# Side-chain changes at the interface of a minibinder with an anti-sigma factor antagonist

The starting design was a 69-residue minibinder that laid two helices against a largely helical face of its target, an anti-sigma factor antagonist. All structures and binding effects described here were computed, and none was measured experimentally.

Target sequence: MSQGPRRLLRLETVDGVTVVSFVDTKIVTEEQIQEVGEQLYSLVEDEGHKSLLLNFGNVQYLSSAALGKLINLKKKVAAVKGKLKLCCIHPDLLEVFRITRLDQVFEIYPEEQTALDKF

Starting design: DNEEKEFKRYLRIKEFAKDLFDSVLKNFIKDMEEGKGDDEEANKEVIEILENLKELIEELAEILKKFLQ

Predicted complex (target, then binder):
């Protein structure tokens, strides 16, 4: 039941904010996507993190399934009255958010420090 | 050619939007079945996302039909 270590995510705490980075540049397989989603959900549901900043600086590709996990994560963070912000999304990936209007759903910042300043 | 390249681009976007729609809907239904669907603000946001995706898919379908005429 318990997942292995956070080899898919890297965590850092900065001024009470949990900053989440992704270890792999691509999260492609169904298994990887499911595992990333579960690790993200556990930060909120099991470990009690309420202020999350996801840093996409290392991410080159983001599938529709992964976006679905992010939307579900947002819902879980809202349920505990937390804050979810995204940063460092490459321009090609940002276009995906724009086309789907998810740029109106998520708070997206160009740089990590800019996002941290807004918590 | 340019027309074929645009057709493939619109088709790819439409398929991405369909896959995203299915994923969001699946998660929403799962939450409702597990009794986790009592946050009305979160529910309204998910429904709005689904509606926006549906509109995008329909718009792309109309564009694609013009390529086939």

On the binder's first helix, I13, F16 and L20 covered a patch that included target S64, L67, V96, I99 and T100. Further along, N27 met target N72 and D31 paired with target K75. On the second helix, E45 formed a salt bridge with target K74, I49 lay against target I71, L102 and V105, and N52, L53 and L56 lined target residues I99 to R101.

## 1. S23G and E45L

Against the starting design, this candidate's predicted binding was judged far worse. L45 gave up the salt bridge to target K74 but still lay against it and reached target V105. G23 lost serine's faint contacts with target S64, A65 and G68, and glycine may also have destabilized the first helix.

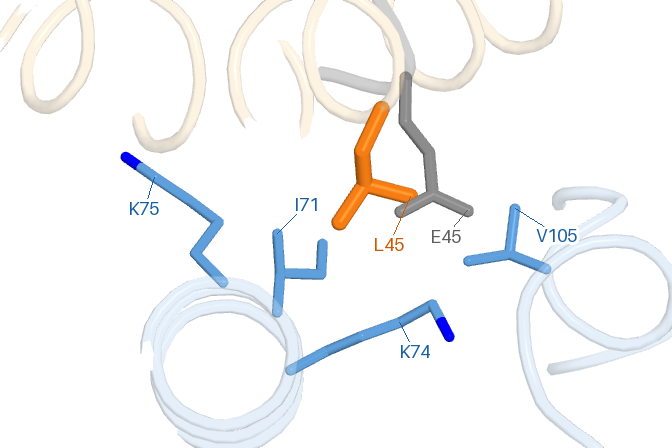
E45L beside target K74 and V105, with the old side chain gray, the new one orange and target residues blue. Throughout, dashed lines are the polar contacts of just the one model drawn; the text goes by what most predictions agree on, which may be fewer bonds.

## 2. E45D and L56M

The modelled consequence of E45D with L56M was weakened binding. The shorter D45 kept the salt bridge to target K74 but no longer lay along that side chain, while M56 still met target I99. Lost packing or methionine's greater flexibility could have been responsible.

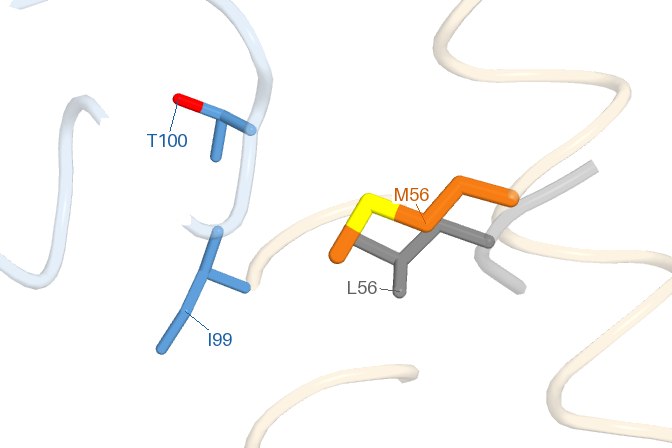
L56M beside target I99 and T100.

## 3. L20F and E45L

As a variant of the starting design, this candidate was predicted to be a much weaker binder. It could not be placed reliably on the target. L20 had fitted against target S64, L67 and T100, where an aromatic ring may have been too bulky.

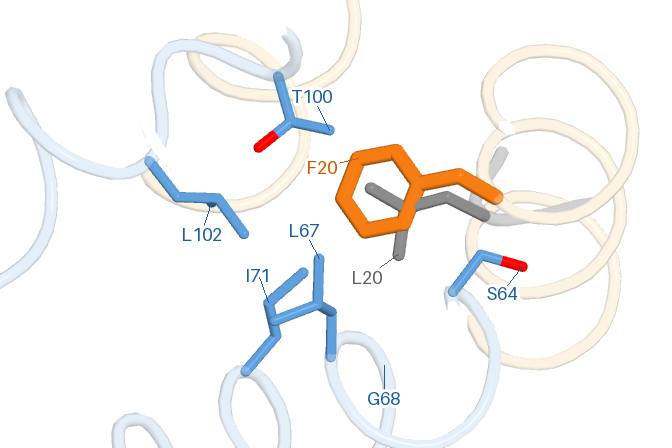
L20F among target S64, L67, I71 and T100.

## 4. E45Q and L53Q

The E45Q and L53Q candidate was expected to lose much of its affinity, and its bound position was uncertain. The glutamines removed both the charge that had paired with target K74 and the nonpolar side chain against target T100; their effects could not be separated.

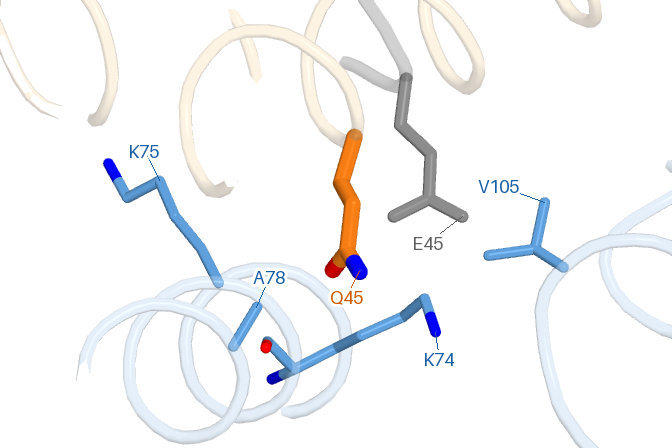
E45Q near target K74, K75 and V105.

## 5. V24M and N27G

With V24M and N27G, computed binding was worse than in the starting design. M24 made fuller contact with target I71, but G27 lost target N72, and binder L20 drew away from target T100. These losses, perhaps with a helix loosened by glycine, apparently outweighed the gain.

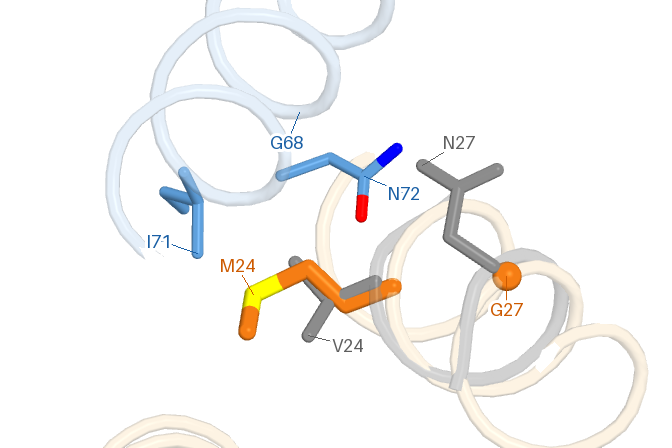
V24M and N27G opposite target G68, I71 and N72.

## 6. D1S and E45L

The predicted consequence of D1S with E45L was strengthened binding, making this the best design so far. Position 1 made no lasting target contact before or after. L45 lay against target K74 without a salt bridge, plausibly using the lysine's hydrocarbon stem. Binder E55 and E59 gained salt bridges to target R101, while L53 eased away from target T100. Neither mutation was isolated, but the result suggested that S23G and L20F had caused the losses in candidates 1 and 3.

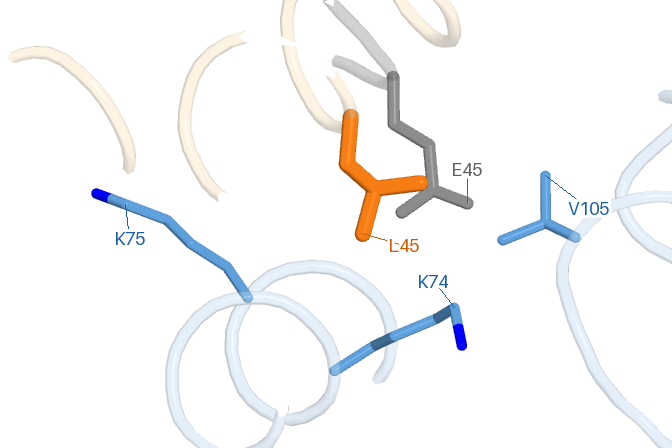
E45L beside target K74, K75 and V105.

## 7. D22G and L53F

As a variant of candidate 6, the D22G and L53F design was modelled as a far weaker binder. No dependable complex emerged. D22 had lacked a stable target contact and L53 had only grazed target T100, so the damage may have been to the binder's own fold.

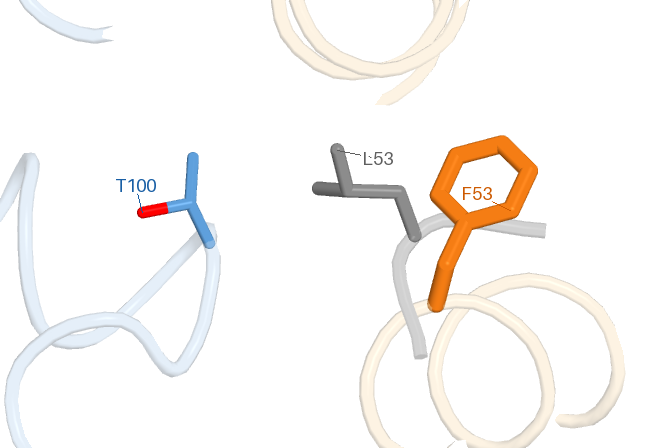
L53F next to target T100.

## 8. A42Q and I49F

A42Q with I49F was expected to cost a great deal of affinity. Position 42 shifted from target K75 to A78, and F49 added target L102 to its contacts with I71 and V105. However, binder N27, D31 and D39 lost contacts with target N72, K76 and A79, respectively, suggesting that the larger residues displaced this end of the binder.

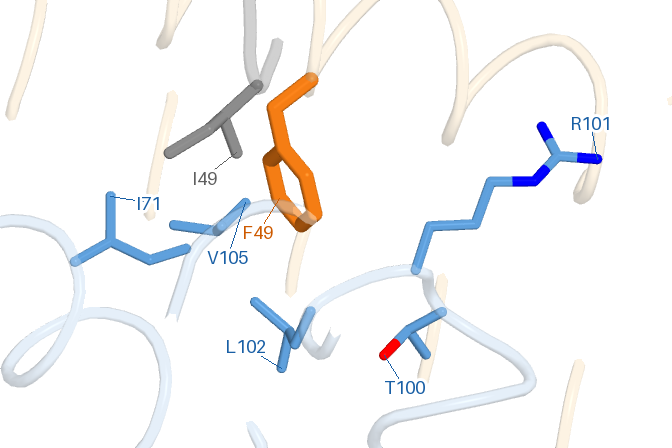
I49F among target I71, L102 and V105.

## 9. F16H and S23L

Against the best design so far, predicted binding with F16H and S23L was judged much worse. The binder's placement was unresolved. F16 had spanned target S63, S64, L67, V96 and T100, a patch that may have suited polar histidine poorly, and leucine may have crowded position 23.

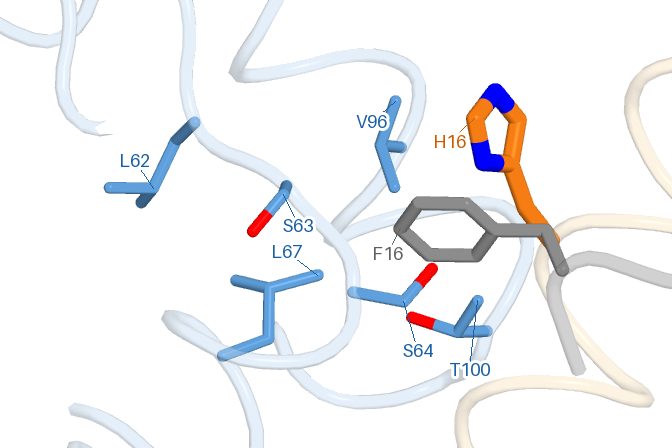
F16H facing target S63, S64, L67 and V96.

## 10. L53F and L56F

The computed consequence of L53F with L56F was greatly weakened binding. F56 stayed on target I99, while F53 found no lasting partner. Binder L20 moved from target S64 toward I71 and L102, and contacts with target N72 and K76 were lost, as though the rings had shifted the whole interface.

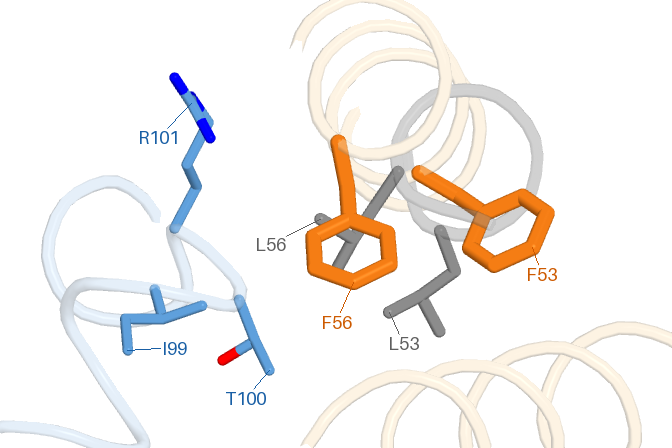
L53F and L56F near target I99, T100 and R101.

## 11. F16W and F28Y

With F16W and F28Y, the design became a much weaker predicted binder. W16 kept target S63, S64 and V96 but lost L67 and T100, perhaps because the larger ring could not sit as deeply. Y28 only brushed target K75, against which F28 had rested.

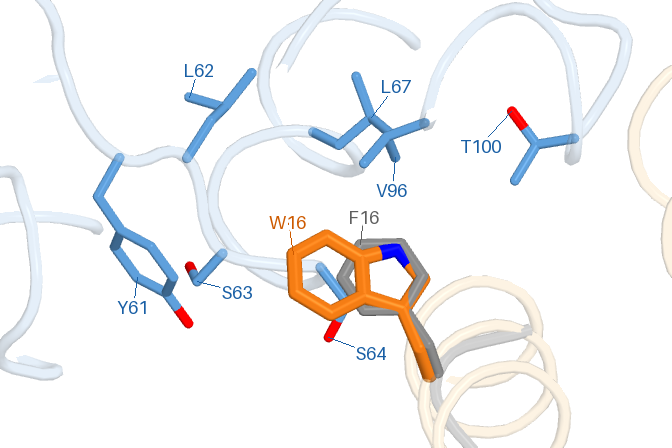
W16 in place of F16, among target S63, S64, L67, V96 and T100.

## 12. L20V and D39F

The L20V and D39F candidate was expected to lose affinity sharply, and it gave no trustworthy bound structure. Valine, shorter and less suited to helices, may have underfilled the site at target L67 and T100. D39F also replaced a charged loop residue that had touched target A79.

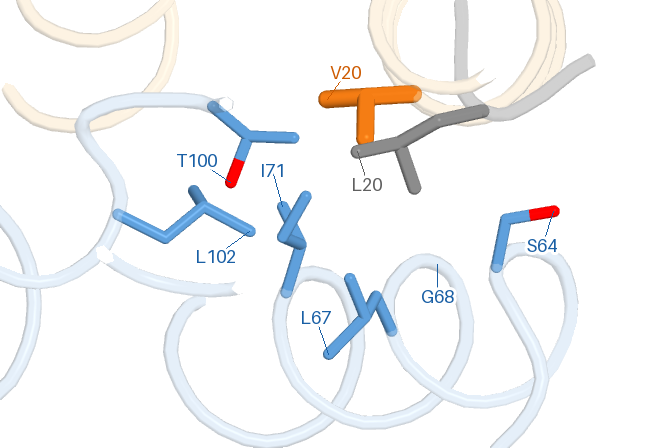
L20V opposite target S64, L67 and T100.

## 13. I13N and N52T

Compared with candidate 6, predicted binding with I13N and N52T was judged better, and both mutations were carried forward. N13 largely withdrew from target I99, whereas T52 settled against target R101, which asparagine had only skimmed. Binder L56 gained target T100, although E55 lost its salt bridge to target R101. A closer fit of the second helix may have helped, but neither mutation could be credited alone.

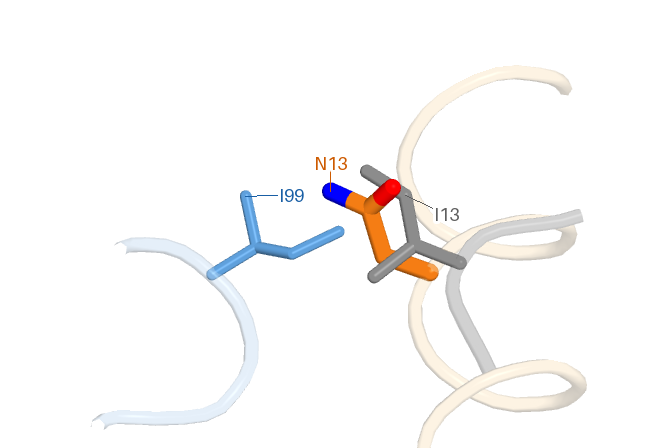
I13N beside target I99.

## 14. K36T and G37P

The modelled consequence of K36T with G37P was severely weakened binding. Both loop positions lost touch with the target, and binder F28 left target K75. K36 had sat near the like-charged target K76 but had also paired with target E45. Losing that salt bridge, or constraining the loop with proline, probably outweighed any relief from repulsion.

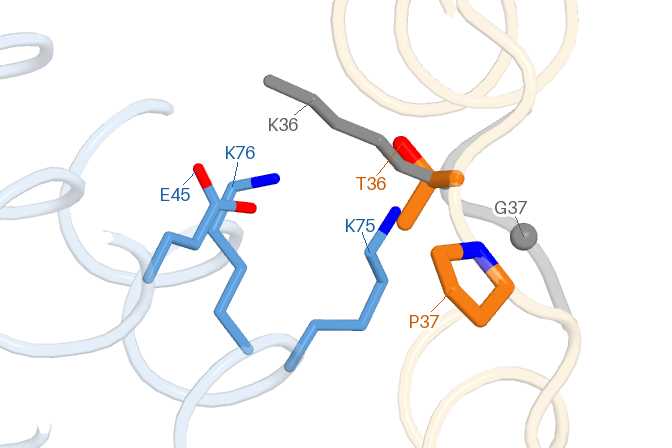
K36T and G37P near target E45, K75 and K76.

## 15. V24E and L45F

As a variant of candidate 13, the V24E and L45F design was predicted to bind far more weakly. Its position on the target remained doubtful. Glutamate put a charge where valine had met the nonpolar target I71, and phenylalanine may have fitted poorly beside target K74.

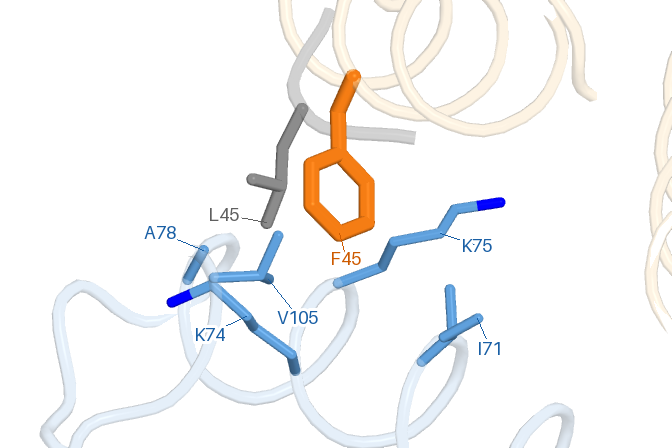
L45F near target I71, K74 and V105.

## 16. A17V and F28Y

The A17V and F28Y candidate was expected to keep roughly the affinity of the best design so far, and it was not adopted. V17 gained marginal contacts with target I99 and T100, while Y28 again loosened the contact with target K75. Unless valine compensated here, this pointed to F16W as the main liability in candidate 11.

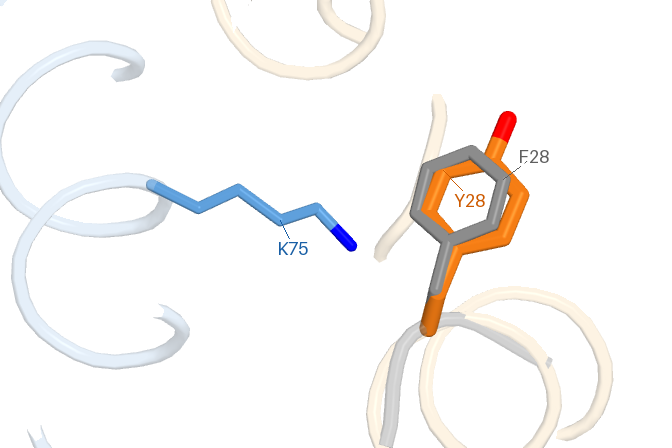
F28Y beside target K75.

## 17. N27D and L56I

Against the best design so far, computed binding with N27D and L56I was judged about equivalent, and neither mutation was kept. D27 traded a hydrogen bond to the target G68 backbone and contact with target N72 for a salt bridge to target K69. I56 retained target T100 and R101, consistent with a conservative exchange.

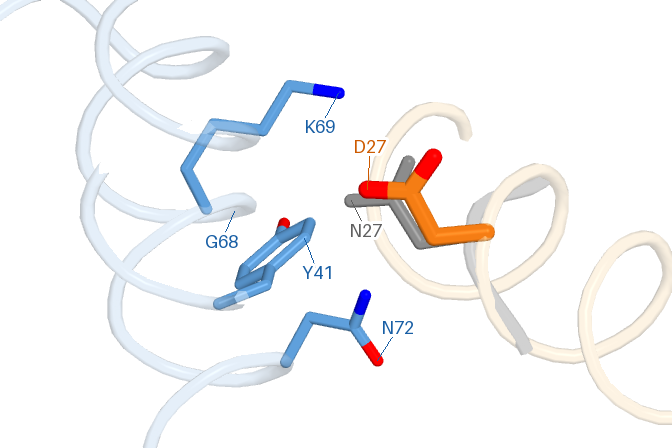
N27D among target G68, K69 and N72.

## The final design and what the target favored

The best design overall was candidate 13, carrying D1S, I13N, E45L and N52T. It was predicted to bind far better than the starting design, with a confidently modelled interface.

Final design: SNEEKEFKRYLRNKEFAKDLFDSVLKNFIKDMEEGKGDDEEANKLVIEILETLKELIEELAEILKKFLQ

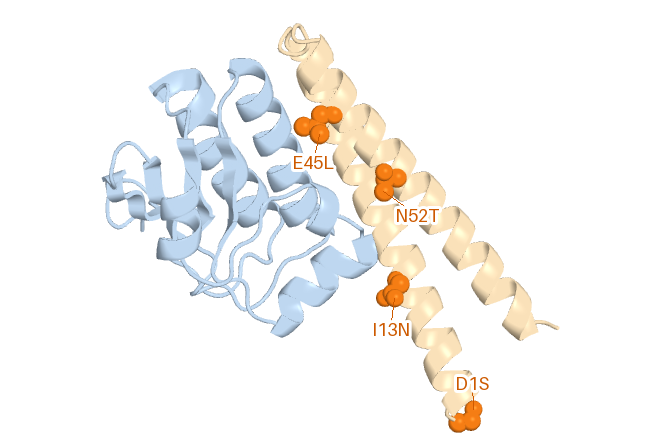
The final complex, with the target pale blue, the binder pale orange and side chains that differ from the start as orange spheres.

The predictions favored a nonpolar core of closely matched size: phenylalanine at binder position 16 and leucine at 20 over target S64, L67 and T100, with V24 and I49 against target I71. Around it, they favored leucine at 45 along target K74, and F28, A42 and V46 against target K75. Near target T100 and R101, the preferred design had threonine at 52 and leucine at 56, where isoleucine also appeared acceptable. Position 13 did not need to be hydrophobic.

At the rim, the favored design matched the target's charges, pairing binder D31 with target K75 and K76, D39 with target K81, E59 with target R101, and K36 with target E45. Position 27 accommodated asparagine or aspartate.

The predictions disfavored candidates with glycine in the first helix, proline in the connecting loop, replacements for F16 or L20, a charge at 24, or new aromatic rings at 45, 49, 53 or 56. Because every candidate carried two mutations, these preferences for individual positions remained inferences.